A modelled antibody Fv against hydantoin racemase

The target was hydantoin racemase from Hyphomicrobiales, an enzyme that interconverts the mirror-image forms of hydantoins; the sequence used may be one domain of it.

Target sequence: MSSLLLVPLLLRQLPPKGKLAVLTFDSKHCGEDLLGLAGRSERERVIIGGIEDGTTWQNEMKRPSIPTTVAEIESDIAGCISQLRAAHPEIAAVLLECTMFPVAAPAIRRMTGLPVYDTATLYRMTFASVAS

The binder was an antibody Fv, a VH paired with a VL. Residues are numbered sequentially along each chain.

Starting design, VH and VL: VH: DVQLQESGPSLVKPSQTLSLTCSVTGDSITRDFWSWIRKFPGNRLEYMGYVDPNGGVFYNPSLKSRISITRDTSKNQYYLDLNSVTTEDTATYYCANEEDGYWGQGTLVTVSA VL: DIVLTQSPATLSVTPGNSVSLSCRASQSVEGYLHWYQQKSHESPRLLIKFARFLESGIPSRFSGSGSGTDFTLSINSVETEDFGMYFCQQSLMDPLTFGGGTKLEIK

Predicted starting complex, target first:
């Protein structure tokens, strides 16, 4: 299940003026996927950041691919979210869209003080909100 | 660094409510998922439930209406209540943020008449 | 519930040798599979997150592989401090579940 399917639900749980940062491997592909999954008003509250210039990208693009360390993933994501927050101080939560990124969630929570979600945590949060 | 500590009684009589507290330091309980997990004699681990960043809860269906998890964000604590216990509830109880690798030391709770 | 089946239940090894521990899920957990070590009278210790990512402070002799339903924890050149219980855990679907464990013991 793509975590992008849950973006509209997560946005409704943020403060009214809050925005969601979506961190992904390839921001162009993520933008195209989001266009098919969320309405215009929802997409205006989503800020997408990719790691196309980071070490994780370069390791994954090599043939054969190079295993990426947790520190490398954390560094790429930290750099990305810092840039997004500088441009968009209203960011109130972070969604890690790439399946490689959940390992970095603790570091990003500590750095930003924001809630950090992935596919599994979004799924659990949605059911917990409904189920009681 | 993040630390979790369980507290509560080590002995509970059948039919009573088991009540435990988890005290968290080094992180806010409002930013992540915080869980209760127990280990039975014989090394079987059971995930009991969690509280999410918004205060919503999930309970393992195996525990149904017997379990309640709550939190007090001003104390940075979250709680387990397990009602109507039997000897089958004898276990070591852990509070945890298991995804991030933070576990309490565990507290053995024995249910015995 | 997603059932995680660990094999073997007990693995006896002479220090210095290498071992592999298996975890099989009853349905795909994608990459949401984690490995824990638990020694007697201690809390579980996270070793590997998301199938392959070594947790900070864990020796490089530990590694993880797999995706979907079949996962492996490997220990290259087992040391005496490595003996204990090993559990896999999935975090994709509620309720979160653990495997039954593999006991690693000295031969």
């Amino acid at each position: 299940m793509s975590s992008l399917l849950l973006v509209p639900l997560l946005l409704r749980q943020l403060p009214p003026k809050g925005k969601l940062a979506v961190l992904t491997f390839d921001s162009k592909h993520c933008g195209e996927d989001l266009l098919g999954l969320a309405g215009r008003s929802e997409r205006e509250r989503v800020i997408i950041g990719g790691i196309e210039d980071g070490t994780t990208w370069q390791n994954e693009m090599k043939r054969p691919s190079i295993p990426t360390t947790v520190a490398e993933i954390e560094s790429d994501i930290a750099g990305c979210i810092s840039q997004l927050r500088a441009a968009h101080p209203e960011i109130a939560a972070v969604l890690l869209e790439c399946t490689m990124f959940p390992v970095a969630a603790p570091a990003i929570r500590r750095m930003t003080g924001l809630p950090v979600y992935d596919t599994a945590t979004l799924y659990r949060m949605t059911f917990a909100s409904v189920a009681s | 660094d993040v630390q979790l500590q369980e507290s509560g009684p080590s002995l509970v009589k059948p039919s009573q409510t088991l009540s435990l507290t988890c005290s968290v330091t080094g992180d806010s309980i409002t930013r992540d998922f915080w869980s209760w997990i127990r280990k039975f004699p014989g090394n079987r681990l059971e995930y009991m439930g969690y509280v999410d960043p918004n205060g919503g809860v999930f309970y393992n269906p195996s525990l149904k209406s017997r379990i309640s998890i709550t939190r007090d964000t001003s104390k940075n604590q979250y709680y387990l209540d397990l009602n109507s216990v039997t000897t089958e509830d004898t276990a070591t109880y852990y509070c945890a943020n298991e995804e991030d690798g933070y576990w309490g030391q565990g507290t053995l709770v024995t249910v015995s008449a | 519930d997603i059932v995680l089946t660990q094999s073997p239940a007990t693995l006896s090894v002479t220090p210095g040798n290498s071992v592999s521990l298996s975890c099989r899920a009853s349905q795909s957990v994608e990459g949401y599979l984690h490995w824990y070590q638990q020694k007697s009278h201690e809390s579980p210790r996270l070793l590997i997150k998301f199938a392959r990512f070594l947790e900070s402070g864990i020796p490089s002799r530990f590694s993880g592989s797999g995706s979907g339903t079949d996962f492996t924890l490997s220990i290259n050149s087992v040391e005496t401090e490595d003996f204990g219980m090993y559990f896999c855990q999935q975090s994709l679907m509620d309720p979160l579940t653990f495997g039954g464990g593999t006991k690693l013991e000295i031969k």

The starting design had no reliable placement on the target. Its CDR loops could be located within the antibody, but no contact with the enzyme could be assigned to any of them. Every structure described here was generated by a model, and the binding effects were predicted by scoring those modelled interfaces, not measured. Each design was compared with the parent sequence, meaning the best one so far.

1. The first design placed isoleucine in place of VL Tyr32, in CDR-L1. With the parent unplaced, no target contact could be given for the tyrosine. Looking at this substitution, the predicted binding verdict was unfavorable, and the starting sequence remained the parent. Isoleucine could not be placed against the target either, so the contacts do not explain the result. Isoleucine is nonpolar but lacks tyrosine's aromatic ring and hydroxyl, and the loss of one or both may have mattered.

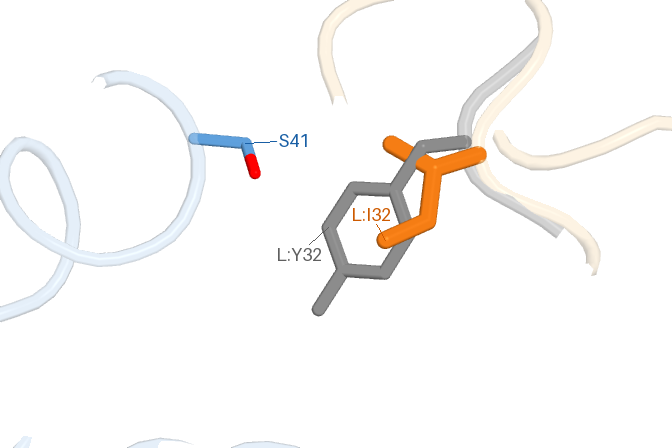
VL Tyr32 to isoleucine, with the old side chain in gray, the new one in orange and target Ser41 in blue; the old binder is laid onto the new pose. Dashes in these pictures mark polar contacts in a single prediction; the description keeps to bonds found in a majority of the models.

2. The second design put serine in place of VL Tyr32, the same CDR-L1 position, where the parent's contacts were still unknown. Assuming the binder acquired this serine, the complex with the target was predicted to be less stable, and the parent was unchanged. The new side chain had no dependable placement. Serine keeps a hydroxyl but has no ring, so the ring is the likelier loss, though no modelled contact confirms it.

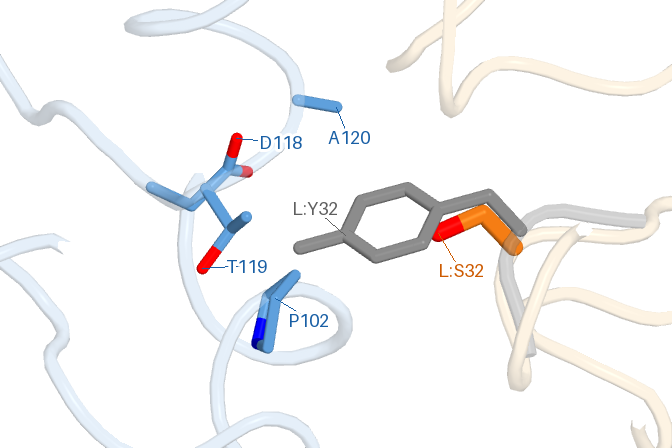
VL Tyr32 to serine, shown with target Pro102, Asp118, Thr119 and Ala120.

3. Next came methionine in place of VL Arg52, in CDR-L2. What the arginine touched, if anything, could not be determined. The substitution was predicted to be unfavorable for binding, and Arg52 was retained. Methionine is also long and flexible but carries no charge, so the lost positive charge may be responsible. With neither side chain reliably placed, that remains a guess.

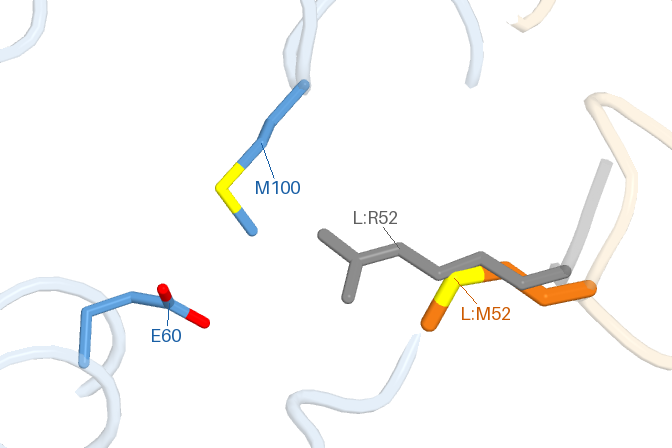
VL Arg52 to methionine, shown with target Glu60 and Met100.

4. This design combined two VL substitutions, valine in place of Tyr32 and lysine in place of Arg52. Neither original residue had an assignable contact. Looking at the pair, the predicted binding verdict was unfavorable, and neither was kept. The new residues could not be placed with confidence. Lysine preserves the positive charge while valine removes the aromatic ring, so the change at Tyr32 is a plausible cause, but the pair was never separated.

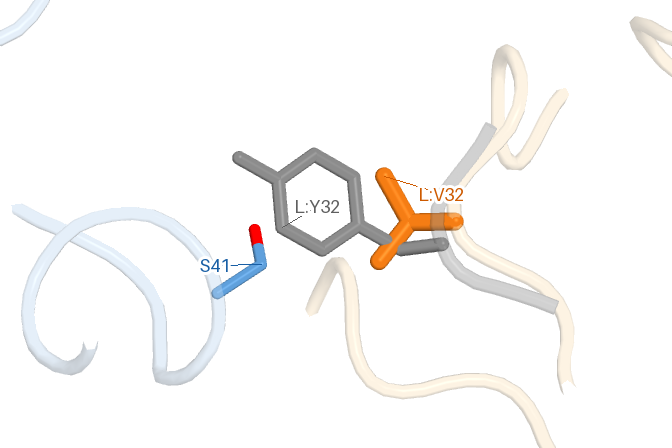
VL Tyr32 to valine, shown with target Ser41; the old binder is laid onto the new pose.

5. Here tryptophan stood in place of VL Phe50, in CDR-L2. The phenylalanine's surroundings on the target were not resolved in the parent. Assuming the binder acquired this tryptophan, the complex was predicted to be less stable, so Phe50 stayed. Both residues are aromatic, but tryptophan is larger, and the extra bulk may not have been accommodated. The model gave no trustworthy contacts with which to check this.

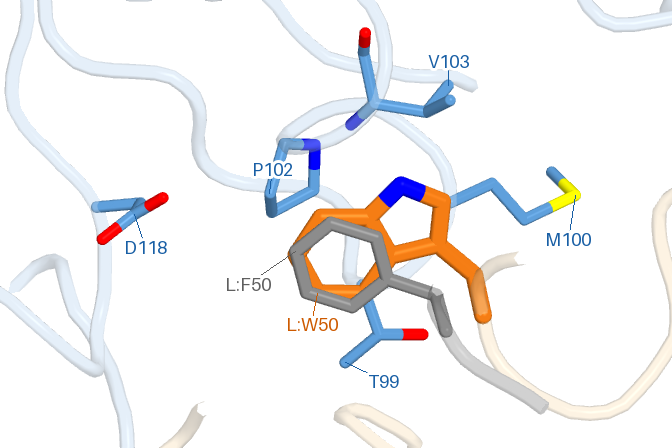
VL Phe50 to tryptophan, shown with target Thr99, Met100, Pro102, Val103 and Asp118.

6. This design carried tryptophan in place of VL Asp94, in CDR-L3. The aspartate, too, had no assignable partner on the target. The substitution was predicted to be strongly favorable for binding, a large gain over the parent, and it was carried forward. The complex now had a usable placement, in which Trp94 lay against target Arg124 and Phe127. A broad aromatic side chain can cover both the phenylalanine ring and the arginine, which probably contributed.

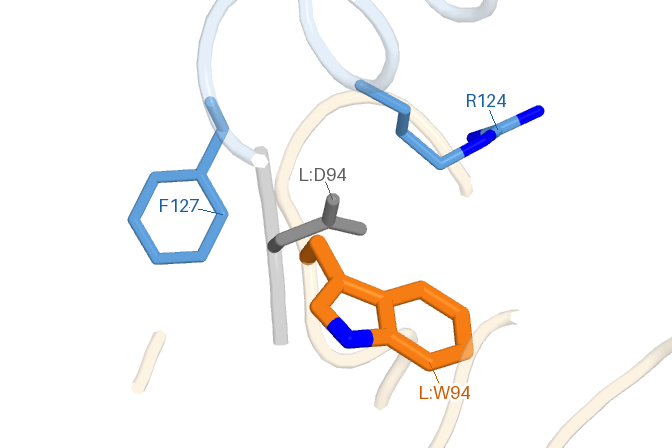
VL Asp94 to tryptophan, shown with target Arg124 and Phe127.

7. Two VH substitutions were made together: tryptophan in place of Tyr50, in CDR-H2, and serine in place of Glu99, in CDR-H3. Tyr50 had packed against target Arg124 and hydrogen-bonded to it; Glu99 had rested on Pro106 and formed a salt bridge with Arg109. Looking at the pair, the predicted binding verdict was unfavorable, and the parent stood. Trp50 kept only the packing, and Ser99 still touched Pro106 but offered Arg109 a hydrogen bond instead of a salt bridge. Weaker polar pairing with the two arginines is a reasonable explanation, without saying which change cost more.

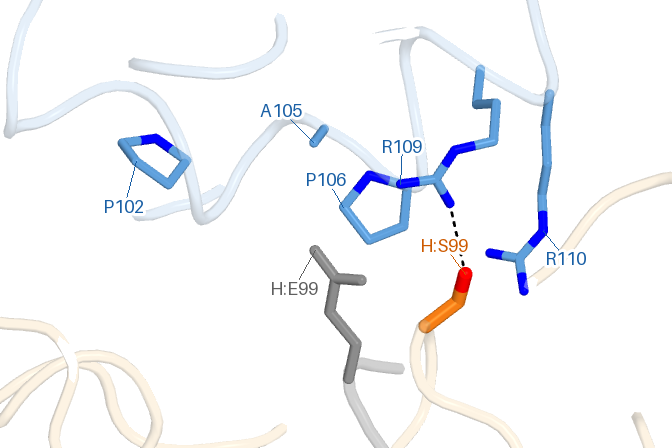
VH Glu99 to serine, shown with target Pro102, Ala105, Pro106, Arg109 and Arg110.

8. The next design had isoleucine in place of VH Arg31, in CDR-H1. The arginine had made only slight contact with target Arg109 and Arg110. Assuming the binder acquired this isoleucine, the complex was predicted to be more stable, and the substitution joined the parent sequence. Ile31 packed on target Gly113, and VH Phe58 newly reached Met125. Removing a positive charge from beside two arginines, which would have repelled it, probably helped.

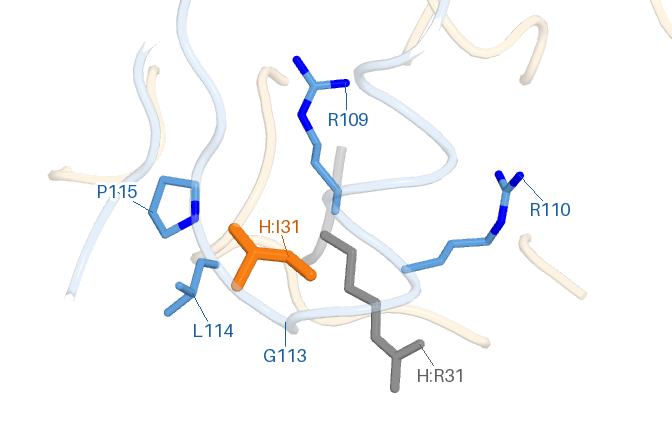
VH Arg31 to isoleucine, shown with target Arg109, Arg110, Gly113, Leu114 and Pro115.

9. This design put aspartate in place of VL Trp94, in CDR-L3, where the tryptophan had been packing on target Arg124 and Phe127. The substitution was predicted to be neutral for binding, so it was not adopted and Trp94 stayed. Asp94 still touched Arg124 but not Phe127. Elsewhere, VH Ile31 left Gly113, and VH Tyr50 and Asn54 lost hydrogen bonds to Arg124 and Tyr117. An acid beside Arg124 may have offset some of this, but the contacts alone do not account for a neutral result.

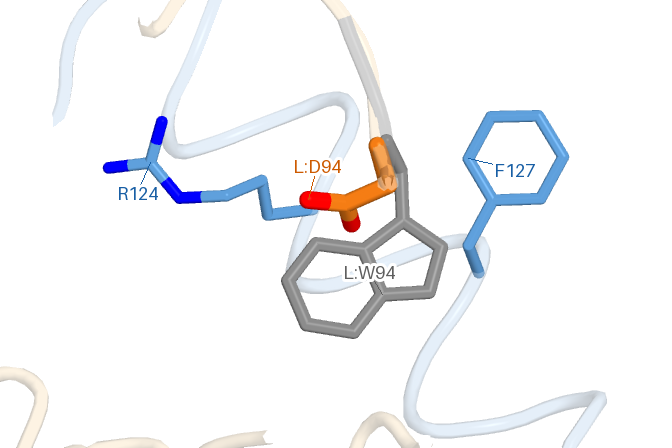
VL Trp94 to aspartate, shown with target Arg124 and Phe127.

10. Two VH residues changed here: threonine in place of Asn54, in CDR-H2, and tyrosine in place of Glu99, in CDR-H3. Asn54 had packed on target Gln13 and hydrogen-bonded to Gln13 and Tyr117, while Glu99 had held a salt bridge with Arg109. Looking at the pair, the predicted binding verdict was favorable, and both were carried forward. Thr54 kept the packing on Gln13, and Tyr99 only grazed Pro106 and Asp118. Polar contacts were lost at both positions, so the gain may instead reflect contacts made elsewhere: VH Ile31 on Leu114, VH Phe58 on Phe127, and a hydrogen bond from VL Tyr32 to Thr119.

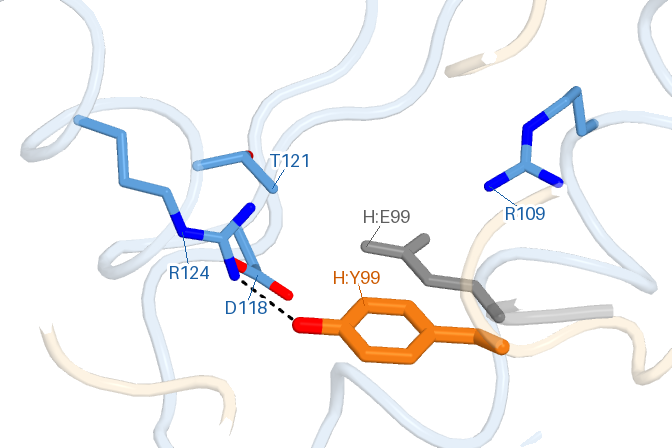
VH Glu99 to tyrosine, shown with target Arg109, Asp118, Thr121 and Arg124.

11. In CDR-L3, glycine took the place of VL Ser91 and leucine the place of VL Trp94. Ser91 had hydrogen-bonded through its backbone to target Arg124, and Trp94 had packed on Arg124 and Phe127. Assuming the binder acquired both, the complex was predicted to be less stable, and neither was kept. Gly91 and Leu94 preserved those direct contacts. VH Phe33 and Tyr50 gained contacts around Arg124 and Met125, but VH Phe58 lost Met125 and Phe127, and VL Tyr32 lost its hydrogen bond to Thr119. These distant losses may explain the decline; the two changes cannot be told apart.

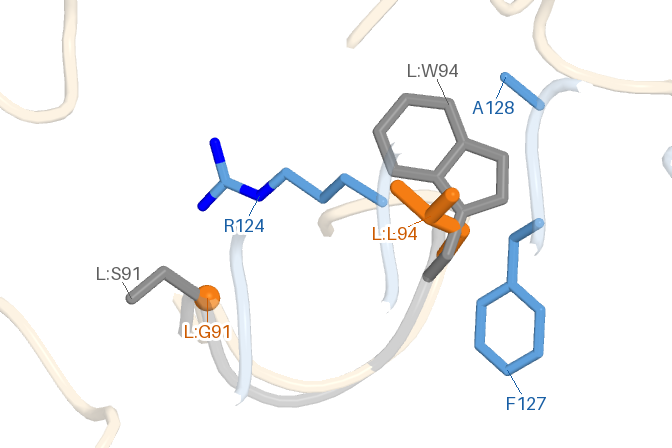
VL Trp94 to leucine and VL Ser91 to glycine, shown with target Arg124, Phe127 and Ala128.

12. This design had tryptophan in place of VH Phe33, in CDR-H1, and alanine in place of VH Pro53, in CDR-H2. Phe33 had packed on target Tyr117 and Thr121, and Pro53 on Pro115 and Tyr117. The pair was predicted to be strongly unfavorable for binding, a large loss, and was dropped. The binder shifted on the target: Trp33 merely brushed Arg109 and Arg124, and Ala53 had no lasting contact. VH Asp27 and Tyr99 found new partners, but VH Ile31 and Thr54 lost theirs. Tryptophan's extra size and alanine's lack of a ring could both have contributed.

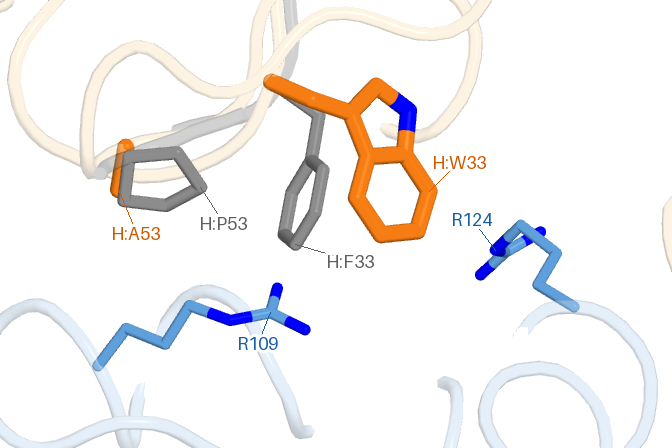
VH Phe33 to tryptophan and VH Pro53 to alanine, shown with target Arg109 and Arg124; the old binder is laid onto the new pose.

13. Two neighbors in CDR-H2 were replaced, with valine in place of VH Phe58 and tryptophan in place of VH Tyr59. Phe58 had covered target Met125, Phe127 and Ala128, and Tyr59 had lain on Ser129. Looking at the pair, the predicted binding verdict was neutral, and the parent was kept. Val58 reached only Ala128, while Trp59 packed on Val130 and Ala131. Bulk lost at one position was possibly balanced by bulk gained at the next.

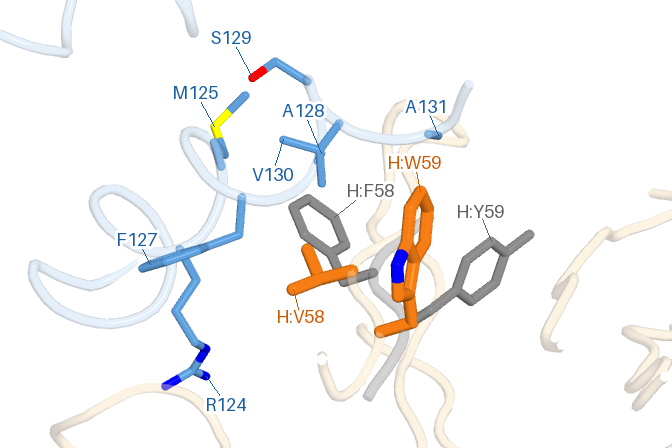
VH Phe58 to valine and VH Tyr59 to tryptophan, shown with target Arg124, Met125, Phe127, Ala128, Ser129, Val130 and Ala131.

14. The next design paired glutamate in place of VL Phe50, in CDR-L2, with lysine in place of VL Leu92, in CDR-L3. Phe50 had packed on target Pro102 and Val103; Leu92 had lightly touched Ala120, Tyr123 and Arg124. Assuming the binder acquired both, the complex was predicted to be much less stable, and the parent was unchanged. Neither new residue could be placed reliably. A charged glutamate suits a nonpolar surface poorly, and a lysine near Arg124 invites repulsion, but their shares remain unknown.

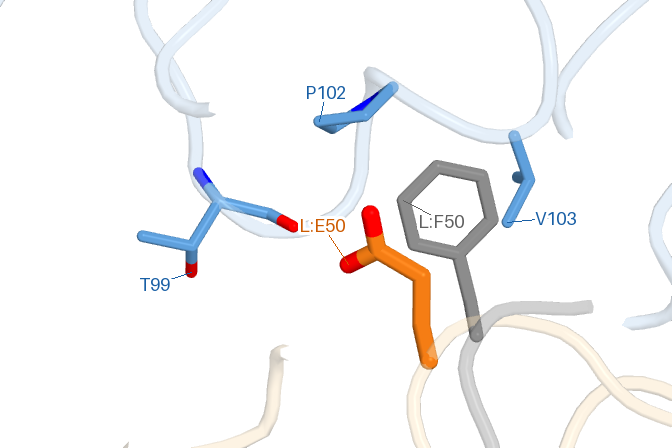
VL Phe50 to glutamate, shown with target Thr99, Pro102 and Val103.

15. Here tryptophan stood in place of VH Thr54, in CDR-H2, and serine in place of VL Leu96, in CDR-L3. Thr54 had packed on target Gln13, and Leu96 on Arg124. The pair was predicted to be unfavorable for binding and was not retained. The binder moved: Trp54 settled on Pro115, and Ser96 held no stable contact. VH Phe33, VH Tyr99 and VL Tyr32 gained packing, but VH Ile31 lost Gly113 and Leu114, and Phe33 lost Tyr117. A bulky residue at 54 may have forced the shift, with the shorter serine adding to the loss.

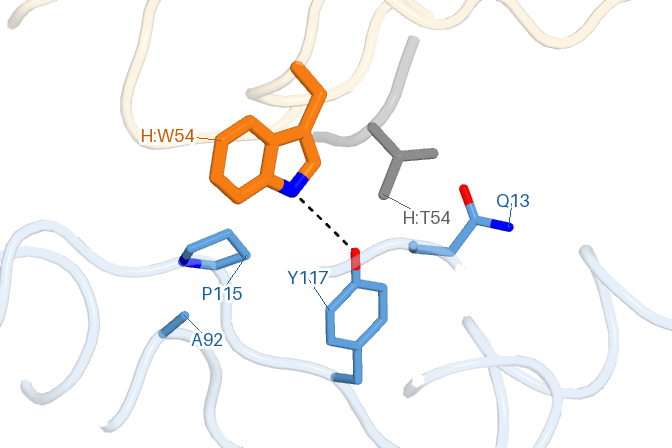
VH Thr54 to tryptophan, shown with target Gln13, Ala92, Pro115 and Tyr117.

16. This design had methionine in place of VH Asp100, in CDR-H3. The aspartate had packed on target Pro106 and formed a salt bridge with Arg109. Looking at this substitution, the predicted binding verdict was unfavorable, and Asp100 was kept. Met100 found no stable contact, and contacts by VH Phe58, VL Tyr32 and VL Met93 were also lost. An uncharged side chain cannot replace the salt bridge, which is the most likely reason.

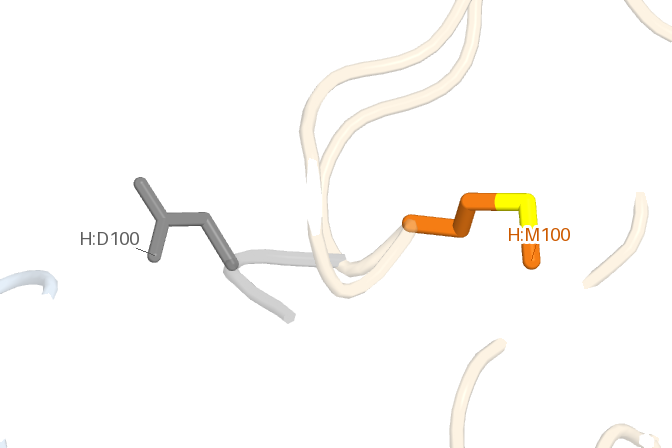
VH Asp100 to methionine, with the old binder laid onto the new pose; no target residue is close enough to be drawn.

The best design overall was the tenth. It carried isoleucine at VH 31, threonine at VH 54, tyrosine at VH 99 and tryptophan at VL 94, and was predicted to bind far better than the start, through an interface modelled with moderate confidence.

Final design, VH and VL: VH: DVQLQESGPSLVKPSQTLSLTCSVTGDSITIDFWSWIRKFPGNRLEYMGYVDPTGGVFYNPSLKSRISITRDTSKNQYYLDLNSVTTEDTATYYCANEYDGYWGQGTLVTVSA VL: DIVLTQSPATLSVTPGNSVSLSCRASQSVEGYLHWYQQKSHESPRLLIKFARFLESGIPSRFSGSGSGTDFTLSINSVETEDFGMYFCQQSLMWPLTFGGGTKLEIK

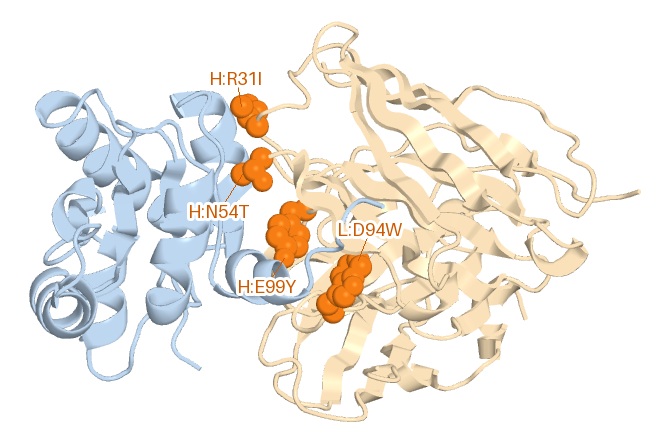
The whole final complex, with the target in pale blue, the binder in pale orange and the side chains that differ from the start as orange spheres.

What the predictions favor is a binder that answers this target's arginines with acids and its nonpolar patches with well-sized nonpolar or aromatic side chains. VH Asp100 is the clearest case, since replacing it alone cost the salt bridge to Arg109. VH Asp32 and Glu98 were modelled in salt bridges with Arg109 and Arg124 and seem worth keeping, though neither was varied. Positive charge near these arginines is best avoided: exchanging VH Arg31 for isoleucine helped, and Ile31 then lay along Gly113, Leu114 and Pro115.

On the VL side, position 32 favors tyrosine, which in the final model packs on Ala120 and hydrogen-bonds to Thr119; isoleucine, serine and, in a pair, valine all did worse. Position 50 favors phenylalanine against Pro102 and Val103, with tryptophan worse alone and glutamate much worse in a pair. Tryptophan at 94 brought a large gain at first, yet aspartate was neutral there once VH Ile31 was present, so its value depends on context.

In VH, Phe33, Pro53 and a small residue at 54 appear to suit the surface around Tyr117, Pro115 and Gln13, although their replacements were tested only in pairs. Positions 58 and 59 tolerated a joint exchange. Tyr99 came in together with Thr54, so its own contribution is still open.